# A nanobody against the FDX-ACB domain of phenylalanine–tRNA ligase

The surface this nanobody covers is made of strands, the end of a helix and the adjoining loops, with hydrophobic and charged side chains side by side. It belongs to the FDX-ACB domain of the phenylalanine–tRNA ligase beta subunit from Chlorobium chlorochromatii.

Target sequence: SRFPVVERDISFIIPEGVSAQSLVELVQSSNPLIKTVTVFDRFERNHESGKECSIALSLTIADAKATLQDEKINDILATISRNAESKLGAVIR

Starting nanobody: QLQLVESGGGLVQAGGSMRLSCAASRNFSIPYGGWHRQAPGKQRELVAKIIGGEADYADSVKGRFTISRDNTKNTVYLQMNSLKVEDTAVYYCAAILRGLFEYYWGQGTQVTVSS

Co-folded model of the target and the binder:
């Protein structure tokens, strides 16, 4: 493609028992313009009462037909946020 | 300061029922609610979770426990039926709250099941 690829990093707080793979698959399927989704960091923190996990993803977003505008990218990210919350209980940080 | 407040624990005879409550101190959307427990000498385990109205349970409690959420009270419940001695544990509420972008835990409430 002759149009620029957009790269975004997003980090999620995920509930215990939710796998990184399920999060990657959900994000990848949220919009066809999302070309790659890569885990680049995973963090666990122990609290007195329990455990918290965070996962950082690097996304590439591209449109073969046009330069992506900020409005479109923001719409994609909002869809990712809604899907992650409703399906996995995961919240963007 | 936001807090999750657990209530409803105590002593109950085997075969009995008990309902635990977990309330957020402020009105927030709760994408994730969960109950965990830790018995003496054992690792903490996830007992039940609710995401988007869908509940999931550990095998050891399926059919006996029911998690639910009351959106009007910002409260997550755990209804425990047909209780067994092995259900004795400290039960912890957990939640992820939209708007604060944080994972919150309650202080724990003791459930003791006597034979």
């Amino acid at each position: 493609s002759r149009f620029p690829v957009v790269e975004r990093d997003i980090s999620f707080i995920i509930p215990e028992g939710v796998s990184a793979q399920s999060l990657v698959e959900l994000v990848q399927s949220s919009n066809p313009l999302i070309k790659t989704v890569t885990v680049f960091d995973r963090f666990e923190r122990n609290h007195e009462s329990g455990k918290e996990c965070s996962i950082a993803l690097s996304l590439t977003i591209a449109d073969a037909k046009a330069t992506l505008q900020d409005e479109k990218i923001n719409d994609i990210l909002a869809t990712i946020s809604r899907n992650a919350e409703s399906k996995l209980g995961a919240v963007i940080r | 300061q936001l807090q999750l407040v657990e209530s409803g624990g105590g002593l109950v005879q085997a075969g009995g029922s008990m309902r635990l409550s977990c309330a957020a101190s402020r009105n927030f959307s709760i994408p994730y609610g969960g109950w965990h427990r830790q018995a003496p000498g054992k690792q903490r385990e996830l007992v039940a979770k609710i995401i988007g109205g869908e509940a999931d349970y550990a095998d050891s409690v399926k059919g006996r426990f029911t998690i639910s959420r009351d959106n009007t009270k910002n409260t997550v419940y755990l209804q425990m039926n047909s209780l067994k001695v092995e259900d004795t544990a400290v039960y912890y509420c957990a939640a992820i709250l939209r708007g604060l972008f944080e994972y919150y835990w309650g202080q724990g409430t003791q459930v003791t099941v006597s034979s």

All structures and binding outcomes here are predicted rather than measured. Each round makes one or more swaps in the template, meaning the best design so far. Positions are counted sequentially along each chain, without an antibody numbering scheme.

## The CDR loops and the surface they face

What does I to V at position 96, in the binder's CDR3, do?

Computed binding goes down. I96 rests against the target's I13, I14, P15 and V91, whereas the valine variant cannot be placed reliably. Valine is one carbon smaller and probably fills this hydrophobic patch less well, so the template keeps I96.

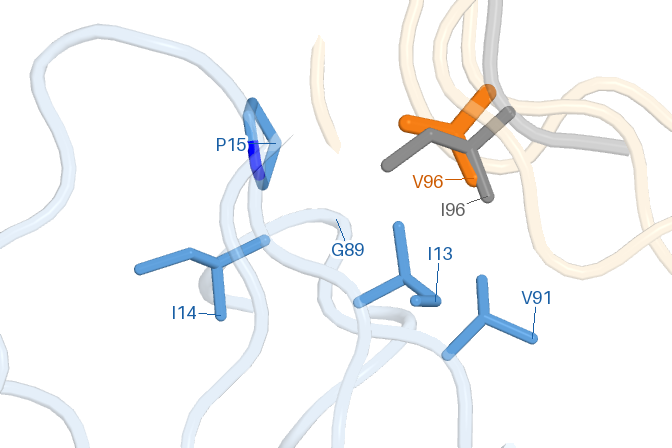
I to V at position 96, with the old side chain gray, the new one orange and target residues I13, I14, P15, G89 and V91 blue. Only one of the repeated predictions is pictured each time, with dashes for its possible hydrogen bonds; some don't hold up in repeat predictions, and the text doesn't count them.

How does K to R at position 49, in CDR2, fare?

The variant is less likely to bind, by the model, and K49 stays. The lysine has no consistent partner on the target, and the arginine variant's placement is uncertain, so contacts do not explain the loss.

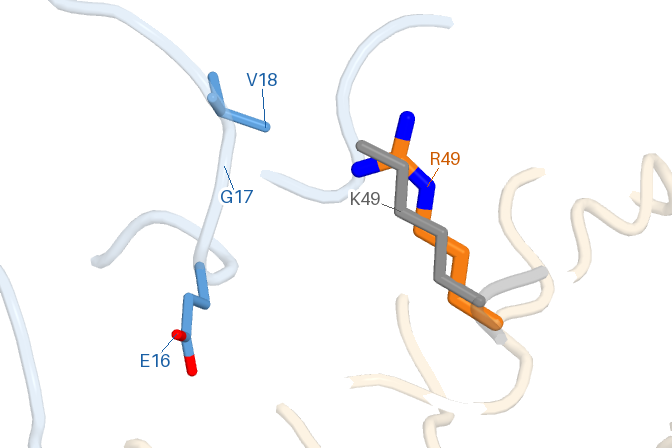
K to R at position 49, with target residues E16, G17 and V18.

What happens with I to W at position 51, in CDR2, together with R to H at position 98, in CDR3?

Computed binding goes down sharply, and neither swap is kept. I51 lies against the target's L88 and G89, and R98 forms a salt bridge with its E85. The variant has no dependable bound structure. Tryptophan may be too bulky and histidine is mostly uncharged, but this round cannot separate their effects.

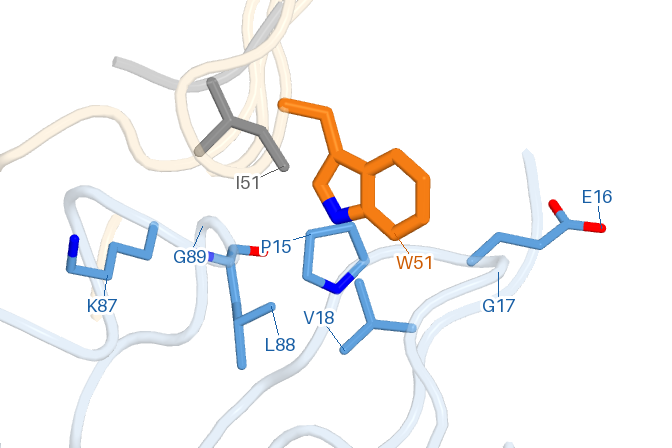
I to W at position 51, with target residues including P15, K87, L88 and G89.

And P to Q at position 31, in CDR1, with I to N at position 51?

This pair is far less likely to bind, by the model, and is dropped. P31 meets the target's E85 and V91, and I51 its L88 and G89; the new contacts cannot be trusted. Polar amides may suit these partly nonpolar spots poorly, though neither swap can be blamed alone.

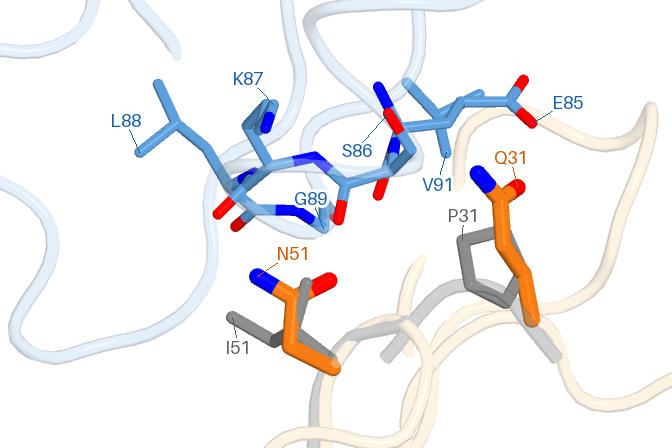
P to Q at position 31 and I to N at position 51, laid onto the template's pose, with target residues E85 to G89 and V91.

## The helix end and the nearby loops

What follows from R to S at position 98?

Computed binding stays about level, and the template is unchanged. Serine gives up the salt bridge and only grazes the target's E85 and V91, while the binder's P31 gains contact with target G89. The salt bridge therefore seems dispensable, or the added contact makes up for it.

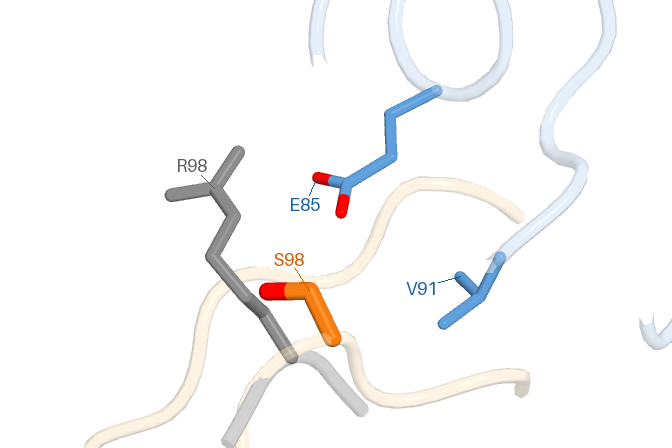
R to S at position 98, with target residues E85 and V91.

How does the design respond to Y to F at position 32, in CDR1?

It becomes less likely to bind, by the model, so Y32 stays. The tyrosine lies against the target's P15 and G89, and the variant finds no clear placement. Phenylalanine lacks only the hydroxyl, which suggests that this group matters, although no hydrogen bond from it to the target is seen.

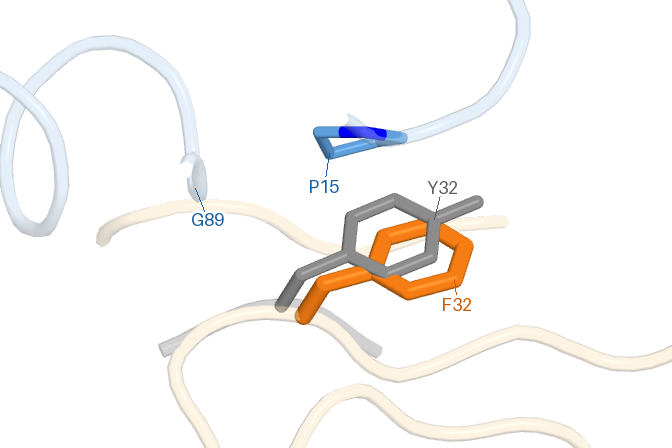
Y to F at position 32, with target residues P15 and G89.

What about G to T at position 52, in CDR2?

Computed binding goes down, and glycine is retained. G52 only brushes the target's S86, and where the threonine variant would sit is unclear. A branched side chain might crowd the helix or restrict a backbone turn that glycine allows.

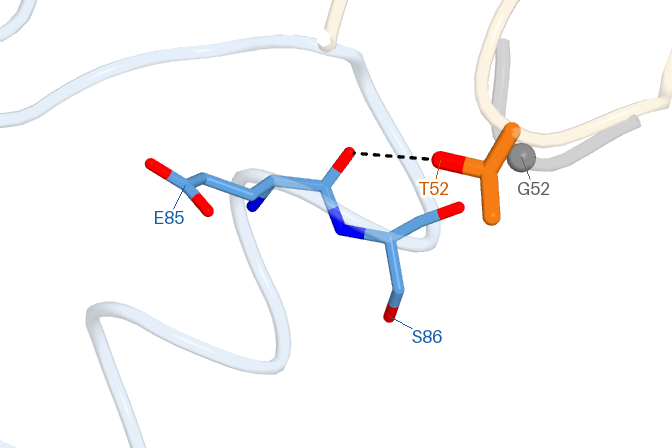
G to T at position 52, with target residues E85 and S86.

Where does I to H at position 51 leave the design?

It is less likely to bind, by the model, and the swap is set aside. Isoleucine's contact with the target's L88 and G89 gives way to an uncertain arrangement. Histidine's polar ring is plausibly a poorer neighbour for leucine than an aliphatic side chain is.

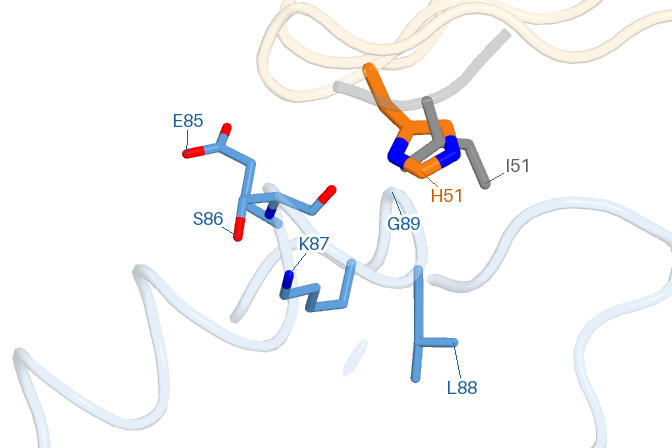
I to H at position 51, with target residues E85 to G89.

What is the effect of P to N at position 31?

Computed binding goes down, so P31 remains. Proline touches the target's E85 and V91, while the asparagine variant yields no reliable complex. The swap may cost nonpolar contact with V91.

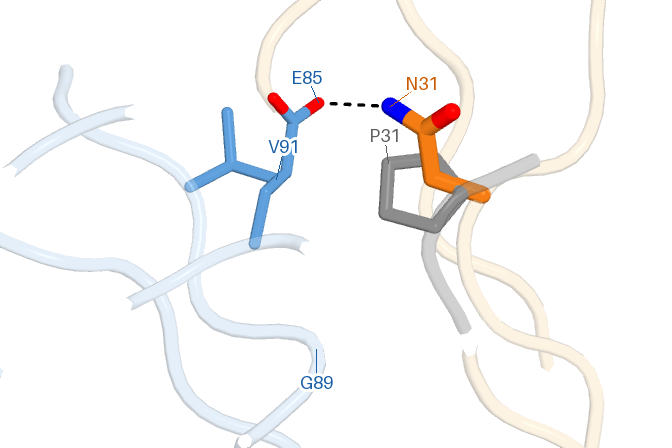
P to N at position 31, with target residues E85, G89 and V91.

How does Y to D at position 32 turn out?

The variant is far less likely to bind, by the model, and is discarded. It lacks the ring that covers the target's P15 and G89, and it cannot be positioned with confidence. A short, charged side chain would probably leave the proline uncovered and be costly to bury.

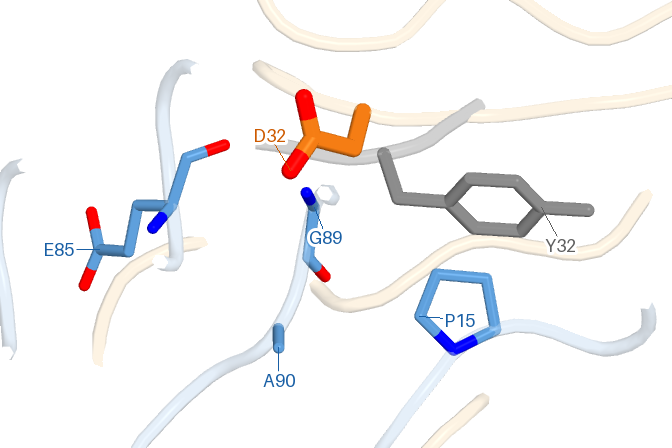
Y to D at position 32, laid onto the template's pose, with target residues P15, E85, G89 and A90.

## CDR3 and the target's strands

What comes of I to V at position 51 combined with Y to V at position 103, in CDR3?

Computed binding goes up sharply, and this variant becomes the template. V51 keeps the target's L88 and G89 and adds K87. Y103 lies against the target's I13, I14, P15 and E52 and hydrogen-bonds to the backbone of E16. V103 retains I13 and E52, and its own backbone hydrogen-bonds to E52.

Elsewhere, the binder's P31 gains target G89, while its framework residues Y92 and W105 lose target S49 and H47, respectively. Smaller side chains may let the loops settle closer, but neither swap is tested alone, so the gain belongs to the pair.

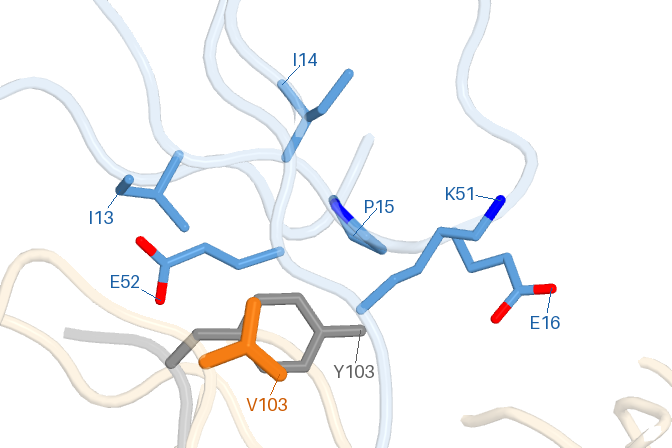
Y to V at position 103, with target residues I13 to E16, K51 and E52.

What does F to N at position 101, in CDR3, do?

Computed binding goes down steeply, and F101 stays. Its ring, which meets the target's V91 in the starting design, now lies against I13, I92 and R93. The asparagine variant has no trustworthy placement, probably because a small amide cannot replace that broad nonpolar surface.

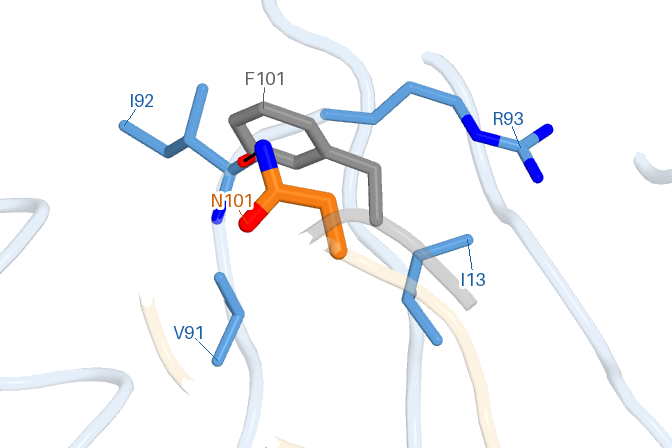
F to N at position 101, with target residues I13, V91, I92 and R93.

How does I to F at position 96 compare with the template?

It is far less likely to bind, by the model, and is not kept. I96 still occupies the patch formed by the target's I13, I14, P15 and V91, and the variant's contacts are unresolved. Since the smaller valine also loses ground, this site appears to select for size and shape as well as hydrophobicity.

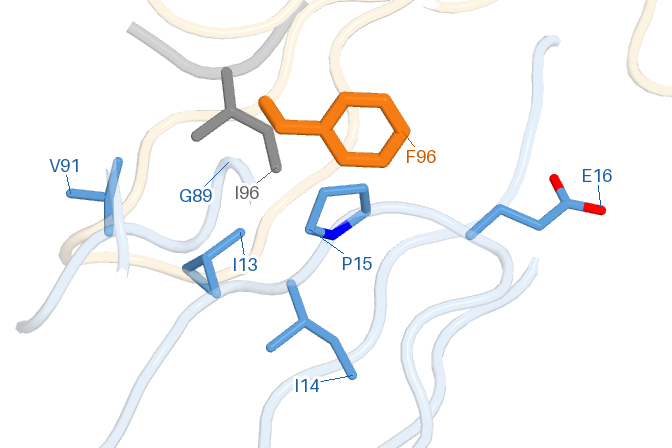
I to F at position 96, laid onto the template's pose, with target residues I13 to E16, G89 and V91.

And L to F at position 97, next along CDR3?

The design is more likely to bind, by the model, and F97 joins the template. Leucine and phenylalanine both merely skim the target's V91, so direct contact does not explain the gain. The binder's Y92 regains target S49, which hints at an indirect effect on how the nanobody sits.

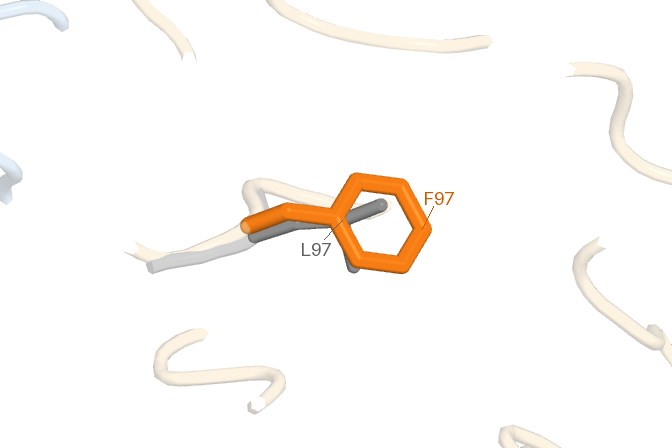
L to F at position 97, with no target residue close enough to be drawn.

## CDR1 and its neighbours at the interface

What happens with P to V at position 31?

Computed binding goes up, and V31 is carried forward. Valine meets the same target residues as proline: E85, G89 and V91. With the partners unchanged the cause is uncertain, but a branched nonpolar side chain may fit them more snugly.

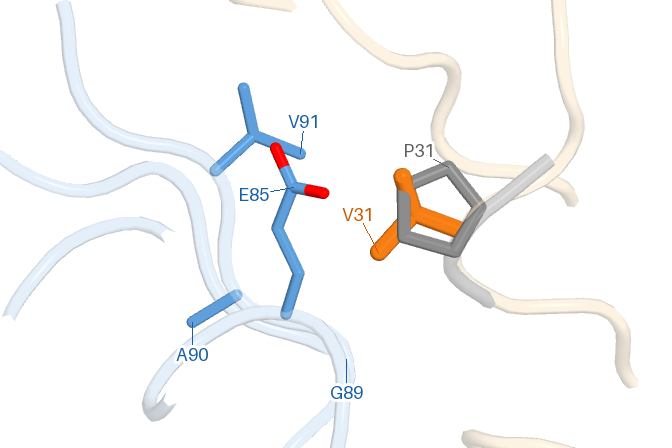
P to V at position 31, with target residues E85, G89, A90 and V91.

What follows from V to K at position 31 together with F to L at position 101?

Computed binding goes down a long way, and the template stands. V31 touches the target's E85, G89 and V91, while F101 by now spans its S11, F12, I13, S54, I92 and R93. No reliable complex emerges for the variant. Lysine may fit poorly despite the nearby E85, and leucine may cover less than the ring, but their shares of the loss are unknown.

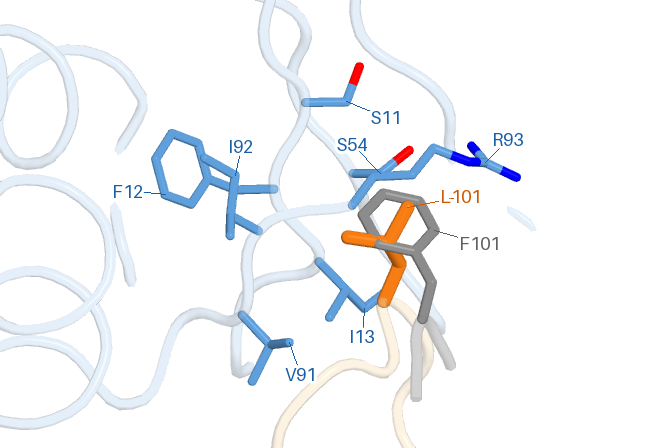
F to L at position 101, laid onto the template's pose, with target residues S11 to I13, S54 and V91 to R93.

How does Y to R at position 32 fare?

The variant is far less likely to bind, by the model, so Y32 is retained. Tyrosine still covers the target's P15 and G89, whereas arginine leaves the binding arrangement in doubt. Both charges tried here do much harm, which suggests a preference for a neutral aromatic ring.

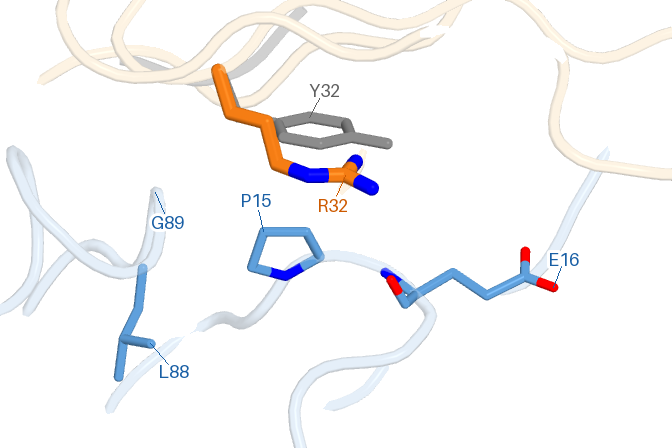
Y to R at position 32, laid onto the template's pose, with target residues P15, E16, L88 and G89.

## The whole interface

The best design in the series differs from the start by V31, V51, F97 and V103, and it is far more likely to bind, by the model.

Its sequence: QLQLVESGGGLVQAGGSMRLSCAASRNFSIVYGGWHRQAPGKQRELVAKIVGGEADYADSVKGRFTISRDNTKNTVYLQMNSLKVEDTAVYYCAAIFRGLFEVYWGQGTQVTVSS

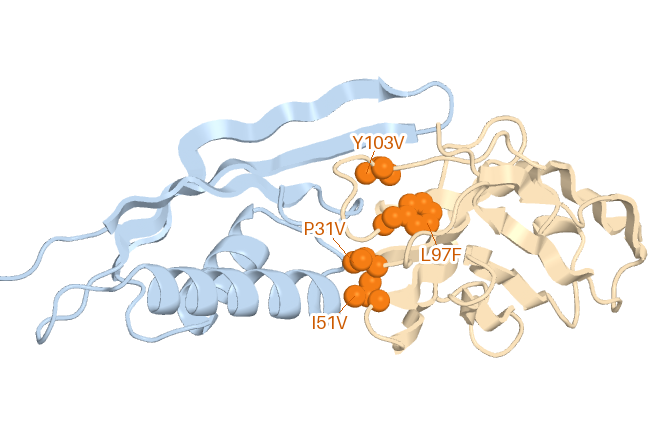
The final complex, with the target pale blue, the binder pale orange and the side chains that differ from the start as orange spheres.

This complex is predicted with confidence, and the nanobody's framework takes part. H36 meets target E16, Y92 and G106 meet target S49, and W105 lies along the target's H47, S49 and G50 while hydrogen-bonding to the backbone of K51. The binder's E102 sits near the like-charged target E52, a possible repulsion that no round tests.

The predictions favor closely fitted, largely nonpolar side chains over the target's I13, P15, V91 and I92: isoleucine at binder position 96, phenylalanine at 101, tyrosine at 32 and valine at 31. They also favor valines at 51 and 103 as a pair, and phenylalanine at 97 despite its slight contact. Position 98 accepts serine about as well as arginine. They weigh against charge at 32, polar replacements at 31, 51 or 101, a smaller or larger side chain at 96, arginine at 49 and threonine at 52.